Tuning a minibinder against a CGNR zinc finger protein

The surface this binder covers mixes helices, strands and loops, with hydrophobic side chains lying among charged ones. It belongs to a zinc finger CGNR domain-containing protein from Alphaproteobacteria. The binder has 74 residues and two helices. All structures and binding outcomes here are computed rather than measured.

Target: MATPQDFTRWLRQASLLDLDDREALEADLVDARALRDALYRAALAIVNGEMPVPADIDGINDLAQGTPPRPQWVNGEVVHVARDGVRAALALLAGDAVGTLADAQAGRVRLCPECRMMFVDKSPAGKRRWCSSASGCGNRAKVRDHRARKAQEGSAR

Starting binder: DEEDEEEMEEEFEEMLEEYKEEREEMEEEYEETLEEMRRNGASEEEIEEYEQYFRFEMMFFRIEMFMEFLDVFN

Modelled complex:
Amino acid sequence: MATPQDFTRWLRQASLLDLDDREALEADLVDARALRDALYRAALAIVNGEMPVPADIDGINDLAQGTPPRPQWVNGEVVHVARDGVRAALALLAGDAVGTLADAQAGRVRLCPECRMMFVDKSPAGKRRWCSSASGCGNRAKVRDHRARKAQEGSAR
Amino acid sequence: DEEDEEEMEEEFEEMLEEYKEEREEMEEEYEETLEEMRRNGASEEEIEEYEQYFRFEMMFFRIEMFMEFLDVFN
Repeated sequence: MATPQDFTRWLRQASLLDLDDREALEADLVDARALRDALYRAALAIVNGEMPVPADIDGINDLAQGTPPRPQWVNGEVVHVARDGVRAALALLAGDAVGTLADAQAGRVRLCPECRMMFVDKSPAGKRRWCSSASGCGNRAKVRDHRARKAQEGSAR
Repeated sequence: DEEDEEEMEEEFEEMLEEYKEEREEMEEEYEETLEEMRRNGASEEEIEEYEQYFRFEMMFFRIEMFMEFLDVFN
């Protein structure tokens, strides 16, 4: 189970949060999970040629309207600063989600049948960034399968 | 148990390191490609199209890693 501390570490690694920013709270992680779920459902609908559920689109758009880092004059330089780094990070991720829906509509997103991860199919660099169904899904699938087995073992009573 | 928690923490740290390494590789390839395009006389429009494309590629990479993080540590 991810914790707000794990989410904070992830945000820092993704360069979405500075060390001086506040840490994520449980409510922030709840919003992150809601974003993830809404994006997955909406992208799946689009890939299947269907309309996304409006509530999923509303949820993504609501987060995407959050205030992003904005320019400030700091020590003679333009620096982009957010008043709340965690909420700005969520807004940027929601913006990414909107772009992913556009990619899905354009036919550039595929879902791996084994790991259920989304992939962009048409990179101009010619590099494929998907896992092959013949070779499995690398470490991502292995970690998910391991976690699923542990959760099942813990609930075996 | 403690062994299972340690394994999951190691897997989380490995995921973060793989994410960082792949992102750095993508950024390096991007800068190299831009430099090559400029050296070969690419137009400003061609450069802007490539910059836009790479921005979308990085966006999708970032959202993929976000989805993986929440899926793995759900």

Each candidate is compared with the working design, the best so far, and its mutations carry forward only if it improves on that design. Mutated residues are always the binder's, and their contact partners are the target's.

1. Q: Would E22P/Y53F make the binder better? Glu22 in helix 1 forms a salt bridge with Arg129, and Tyr53 in helix 2 hydrogen-bonds to Ser123. A: Probably not; it looks worse. Neither replacement keeps a steady contact. Phenylalanine lacks the bonding hydroxyl, and proline may distort the helix.

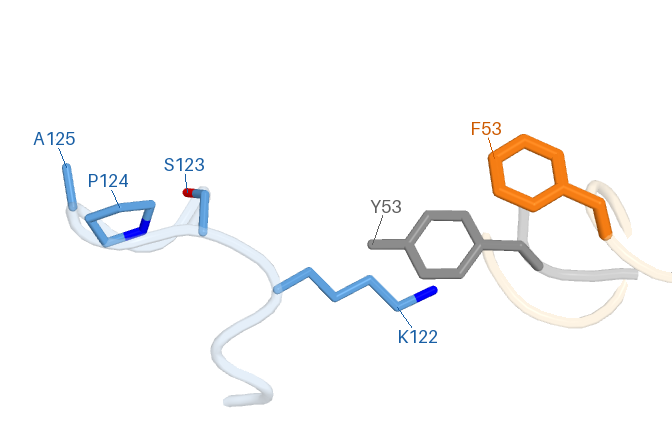
Y53F near target Ser123 and Pro124, with the old side chain gray, the new one orange and target residues blue. Here and below, any dashes link polar atoms that lie close in one sampled model; the description keeps to bonds found in a majority of the models.

2. Q: Would D4E/Y19W/E22D change binding? In helix 1, Asp4 has no steady partner, Tyr19 grazes Gln13 and Glu22 pairs with Arg129. A: Essentially no change is predicted. Trp19 rests against Trp10, while Glu4 and Asp22 only brush the target. The new packing may offset the lost salt bridge.

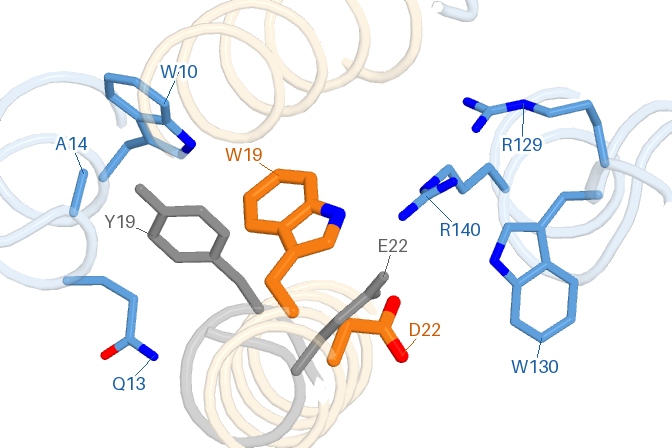
E22D and Y19W with target Trp10, Gln13, Arg129 and Arg140.

3. Q: Would E22Y/E29L strengthen the grip? These helix 1 glutamates pair with Arg129 and Lys127. A: No, the predicted grip weakens. The binder shifts, with Tyr22 against Arg140 and Leu29 unpartnered. Removing both acids from a positively charged patch is the likely cost.

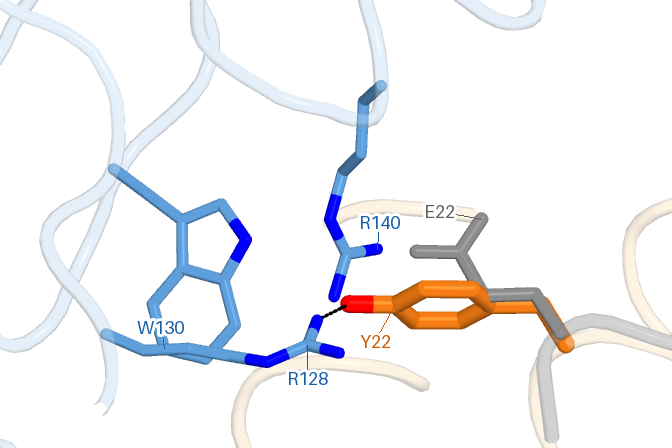
E22Y near target Arg128, Trp130 and Arg140, with the old binder overlaid on the new pose.

4. Q: Would ordering E9D/Y19W/E22V give me a better binder? Glu9 in helix 1 pairs with Arg9 near the like-charged Asp6, Tyr19 grazes Gln13, and Glu22 pairs with Arg129. A: No, a worse one is expected. Asp9 keeps its salt bridge and Trp19 meets Trp10, but the binder shifts. Losing the bridges to Arg129 and Lys127 may outweigh a new one to Arg147.

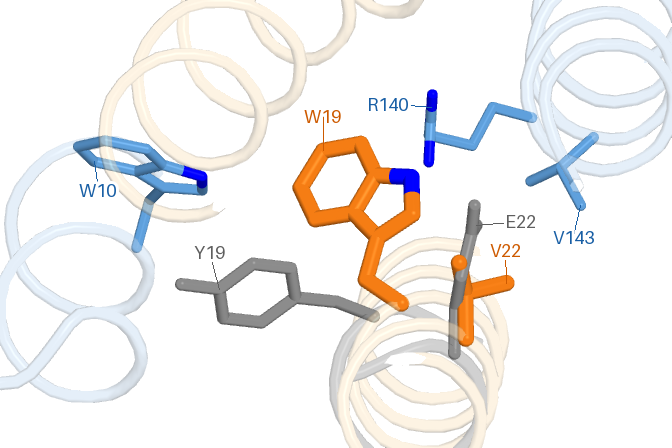
E22V and Y19W near target Trp10 and Arg140, with the old binder overlaid on the new pose.

5. Q: What should D4H/F66V/F69I do to binding strength? Asp4 has no steady partner, while Phe66 and Phe69 in helix 2 both press against Phe7 and Trp10. A: Probably weaken it greatly. No reliable bound arrangement emerges. Smaller, beta-branched side chains may fill this aromatic patch poorly, and valine is a weak helix former.

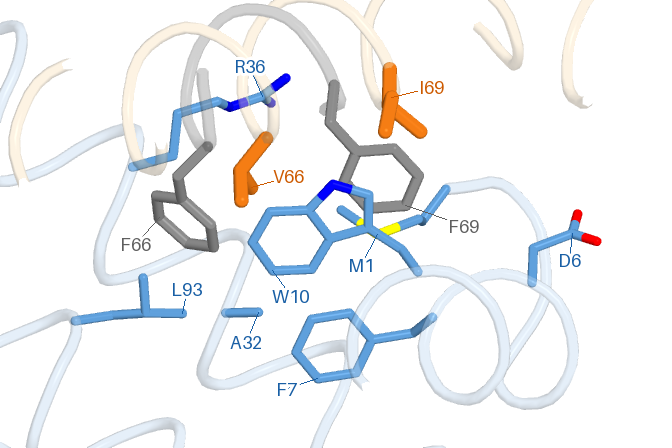
F66V and F69I among target Phe7, Trp10 and Leu93.

6. Q: Does E9D/F66L gain affinity? Glu9 pairs with Arg9, and Phe66 fills a pocket lined by Phe7, Trp10, Ala32, Leu35, Arg36 and Leu93. A: No, predicted affinity falls. Asp9 loses the salt bridge and Leu66 retains only Trp10. Either loss could be responsible.

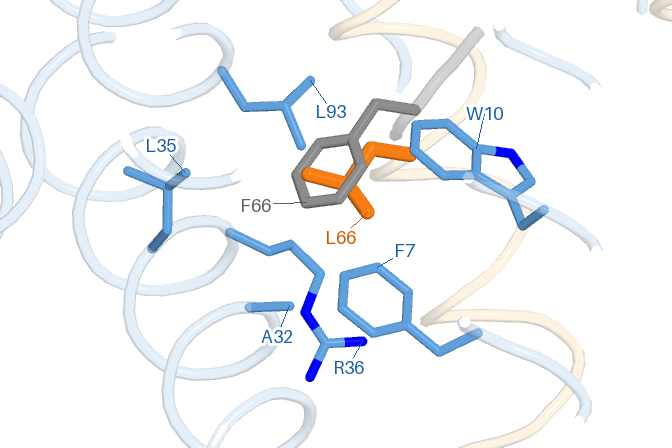
F66L among target Phe7, Trp10, Leu35 and Leu93.

7. Q: Would E11S/L16P improve the binder? In helix 1, Glu11 skims Val143 and His146, while Leu16 lies against Trp10 and makes a backbone hydrogen bond to Gln13. A: Probably not; it looks worse. The binder's placement becomes uncertain, plausibly because proline disrupts the helix where it meets the target.

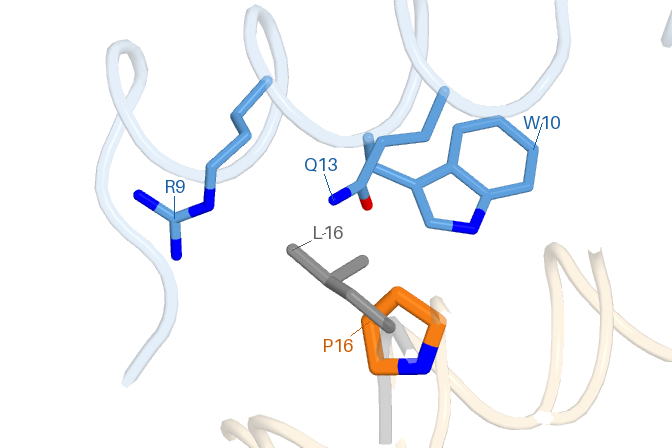
L16P beside target Arg9, Trp10 and Gln13.

8. Q: Would R62I/F69L bind any differently? Arg62 in helix 2 pairs with Asp96 and leans on Leu16 and Leu93, while Phe69 covers Phe7 and Trp10. A: Yes, more weakly, by prediction. The complex is too uncertain to read contacts from, but removing a charge and an aromatic ring could hurt both sites.

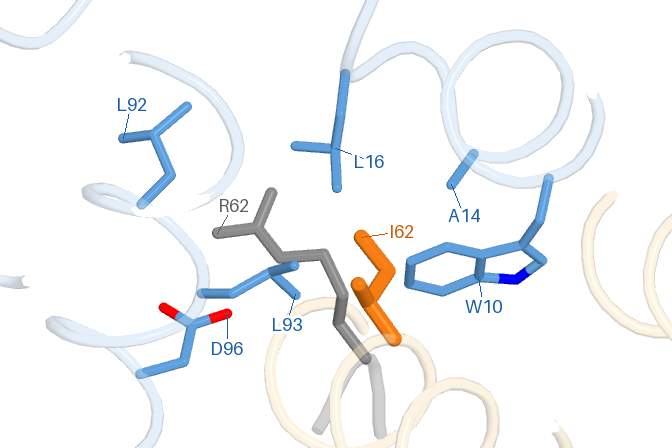
R62I near target Leu16, Leu93 and Asp96.

9. Q: Would E9L/M26Q/F69Y tighten the grip? Glu9 pairs with Arg9, Met26 in helix 1 touches Arg129, and Phe69 covers Phe7 and Trp10. A: No, the modelled grip loosens. With no dependable placement, contacts cannot explain why. Tyrosine's hydroxyl may fit poorly, though the other mutations are also suspects.

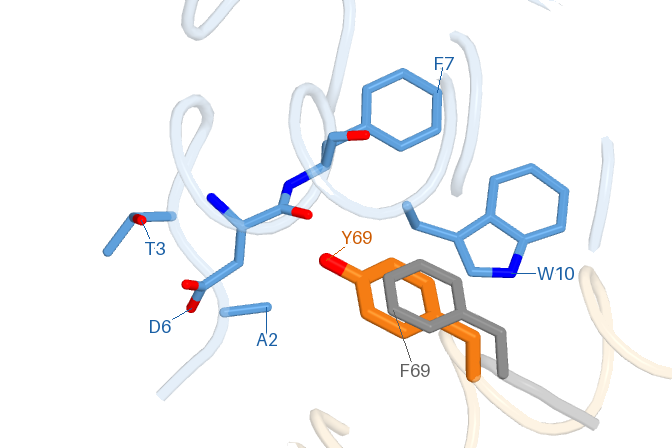
F69Y beside target Asp6, Phe7 and Trp10.

10. Q: Would ordering Y53L/F73Y get me a better binder? Tyr53 touches Ser123 and Pro124, and Phe73, ending helix 2, bonds backbone to backbone with Ala2. A: No, probably an equivalent one. Leu53 merely grazes Lys122, while Tyr73 keeps the backbone bond and adds Met1. Tyr53's contacts seem dispensable, or are compensated.

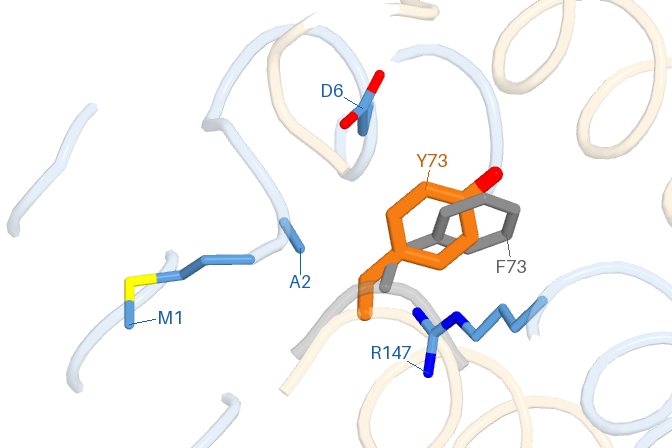
F73Y near target Met1, Ala2 and Asp6.

11. Q: What, if anything, would M26D/F69V do to binding? Met26 touches Arg129, and Phe69 spans Ala2, Asp6, Phe7 and Trp10. A: Probably weaken it. Asp26 hardly reaches Arg129, and Val69 keeps only Trp10. Valine looks too small for this patch, although its effect is not isolated.

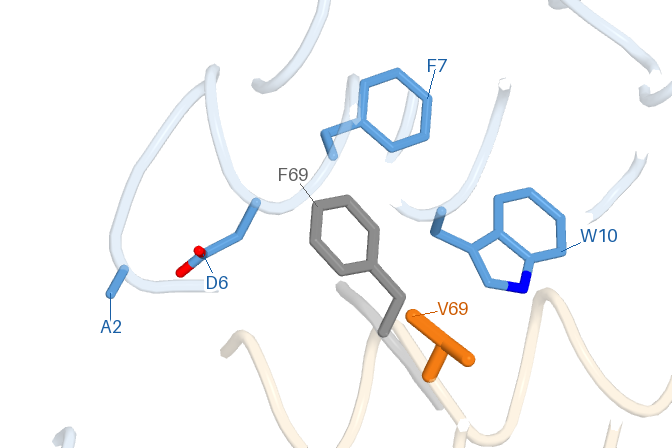
F69V beside target Ala2, Asp6, Phe7 and Trp10.

12. Q: Does Y19Q/F66L/D71N raise affinity? Tyr19 grazes Gln13, Phe66 fills the pocket beside Trp10, and Asp71 in helix 2 pairs with Arg36. A: Yes, predicted affinity improves greatly, and this becomes the working design. Gln19 hydrogen-bonds to Trp10 and Gln13, Leu66 touches Trp10 and Leu93, and Asn71 bonds to Arg36 and the Cys115 backbone. Amides both donate and accept hydrogen bonds, which may explain the gain, but no mutation can be credited alone.

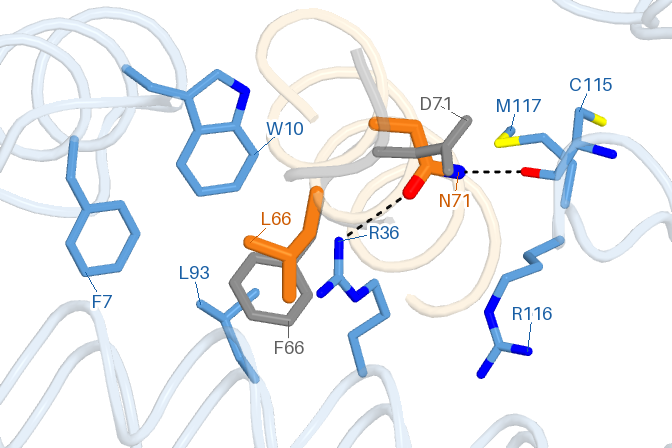
F66L and D71N with target Trp10, Arg36, Leu93 and Cys115.

13. Q: Would M67Y/F73M make the binder better? Met67 in helix 2 sits among Arg36, Tyr40, Met117 and Met118, and Phe73 now covers Met1 and Ala2. A: Probably not; it looks unchanged. Tyr67 adds Leu39 and hydrogen bonds to the target backbone, while Met73 keeps backbone bonding but loses packing against Met1. The effects may cancel.

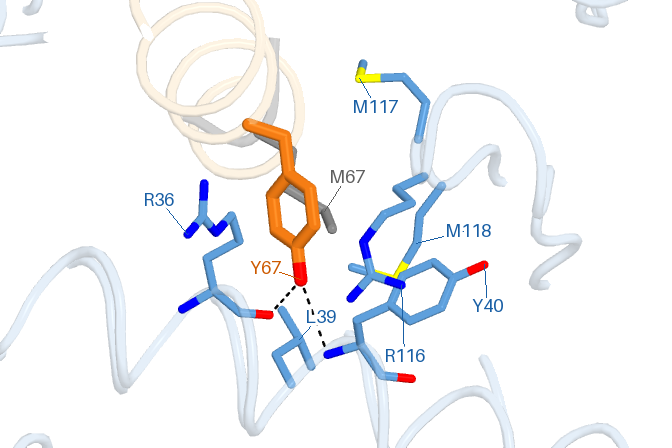
M67Y among target Arg36, Leu39, Tyr40 and Met118.

14. Q: Would M67F/N74D alter binding? Met67 occupies that same pocket, and the terminal Asn74 brushes Met1. A: Yes, it is predicted to bind more strongly, and both mutations carry forward. Phe67 keeps methionine's partners and adds Leu39, while Asp74 forms a salt bridge with Arg36. A fuller pocket and a restored charge pair could both help.

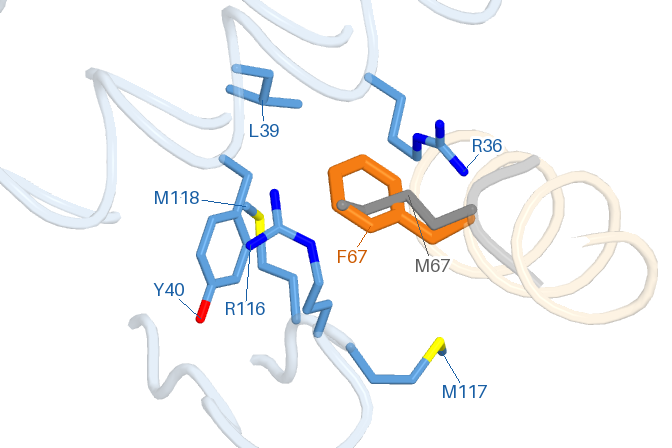
M67F among target Leu39, Tyr40, Met117 and Met118.

15. Q: Would F56W/M59S strengthen the grip? In helix 2, Phe56 has no lasting contact, and Met59 lies against Asp96 and Gly99. A: Yes, computed binding strengthens, and both join the working design. The binder shifts. Trp56 hydrogen-bonds to Asp103 and rests on Val120 and Lys122, while Ser59 bonds to Asp96. Hydrogen-bond donors plausibly suit these acids better than nonpolar side chains do.

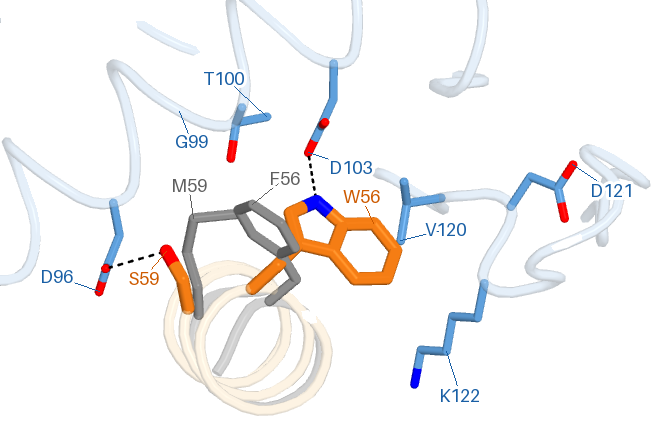
F56W and M59S with target Asp96, Asp103, Val120 and Lys122.

16. Q: Would ordering E14Q/F60A give me a better binder? Glu14 in helix 1 has no steady partner, while Phe60 in helix 2 covers Thr100, Met118, Phe119 and Val120. A: No, an equivalent one is expected. Gln14 stays unengaged and Ala60 touches only Val120. New contacts, including binder Glu64 against target Phe119, may compensate for the missing ring.

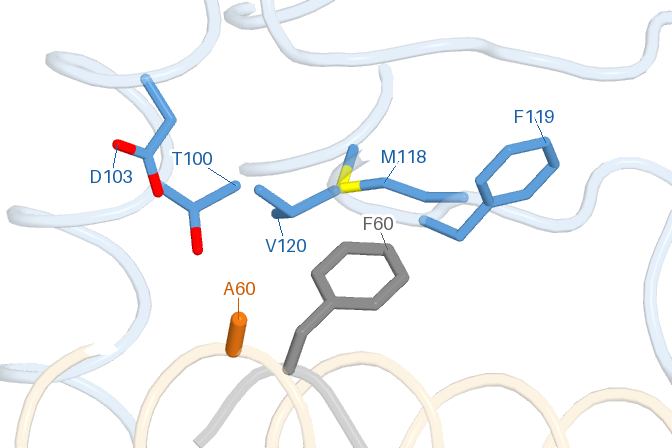
F60A near target Thr100, Met118, Phe119 and Val120.

17. Q: What would you expect E3D/F60V/L66F to do to binding? Glu3 in helix 1 is unpartnered, Phe60 covers the strand around Phe119, and Leu66 touches Trp10 and Leu93. A: Probably nothing. Asp3 stays free, Val60 meets Val120 and Lys122, and Phe66 regains Ala32, Leu35 and Arg36. That pocket seems to accept either leucine or phenylalanine.

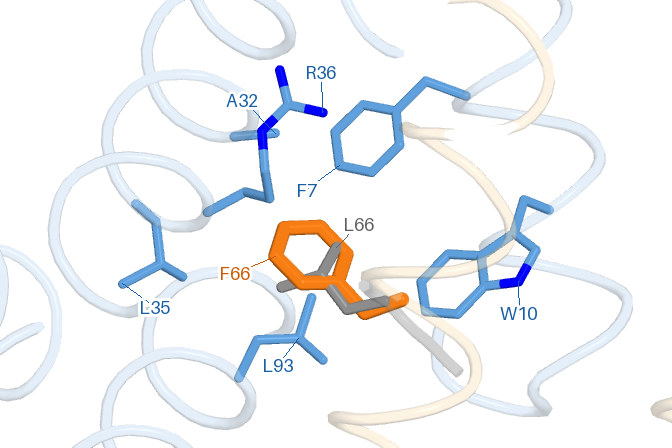
L66F among target Trp10, Ala32, Leu35 and Leu93.

The best design overall is candidate 15, which carries Y19Q/F56W/M59S/F66L/M67F/D71N/N74D. It is predicted to bind far better than the starting binder, with a confidently modelled interface.

Final binder: DEEDEEEMEEEFEEMLEEQKEEREEMEEEYEETLEEMRRNGASEEEIEEYEQYFRWEMSFFRIEMLFEFLNVFD

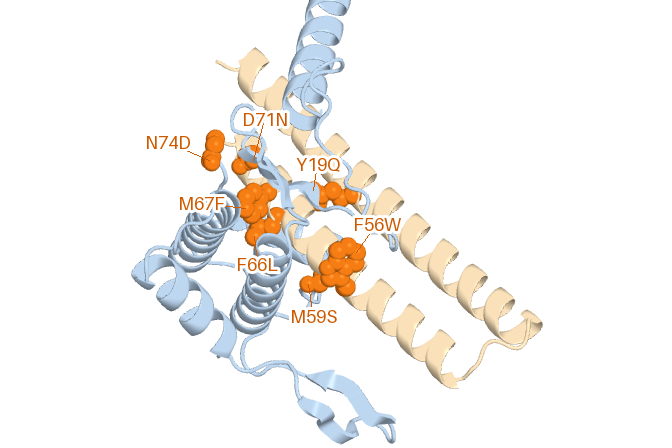
The final complex, with the target pale blue, the binder pale orange and side chains that differ from the start as orange spheres.

The predictions favor a hydrophobic face on binder helix 2: Ile63, leucine or phenylalanine at 66, Phe67 beside target Leu39 and Tyr40, and Phe69 over target Phe7 and Trp10. Binder Leu16 adds packing from helix 1. Positions 60 and 73 appear more forgiving.

Around that face, they favor matched polar groups. Binder Trp56, Ser59 and Arg62 offer hydrogen-bond donors or positive charge to target Asp103 and Asp96. Amides at binder positions 19 and 71 reach target Trp10 and the backbone around Cys115, and an acid at 74 pairs with target Arg36. The favored mutations arrive in groups, so their individual shares are uncertain.

The predictions argue against prolines within helix 1, stripping the acids from both 22 and 29, and replacing binder Glu9 or Phe69. Every candidate that changes either of those two residues fares worse, though always alongside other mutations.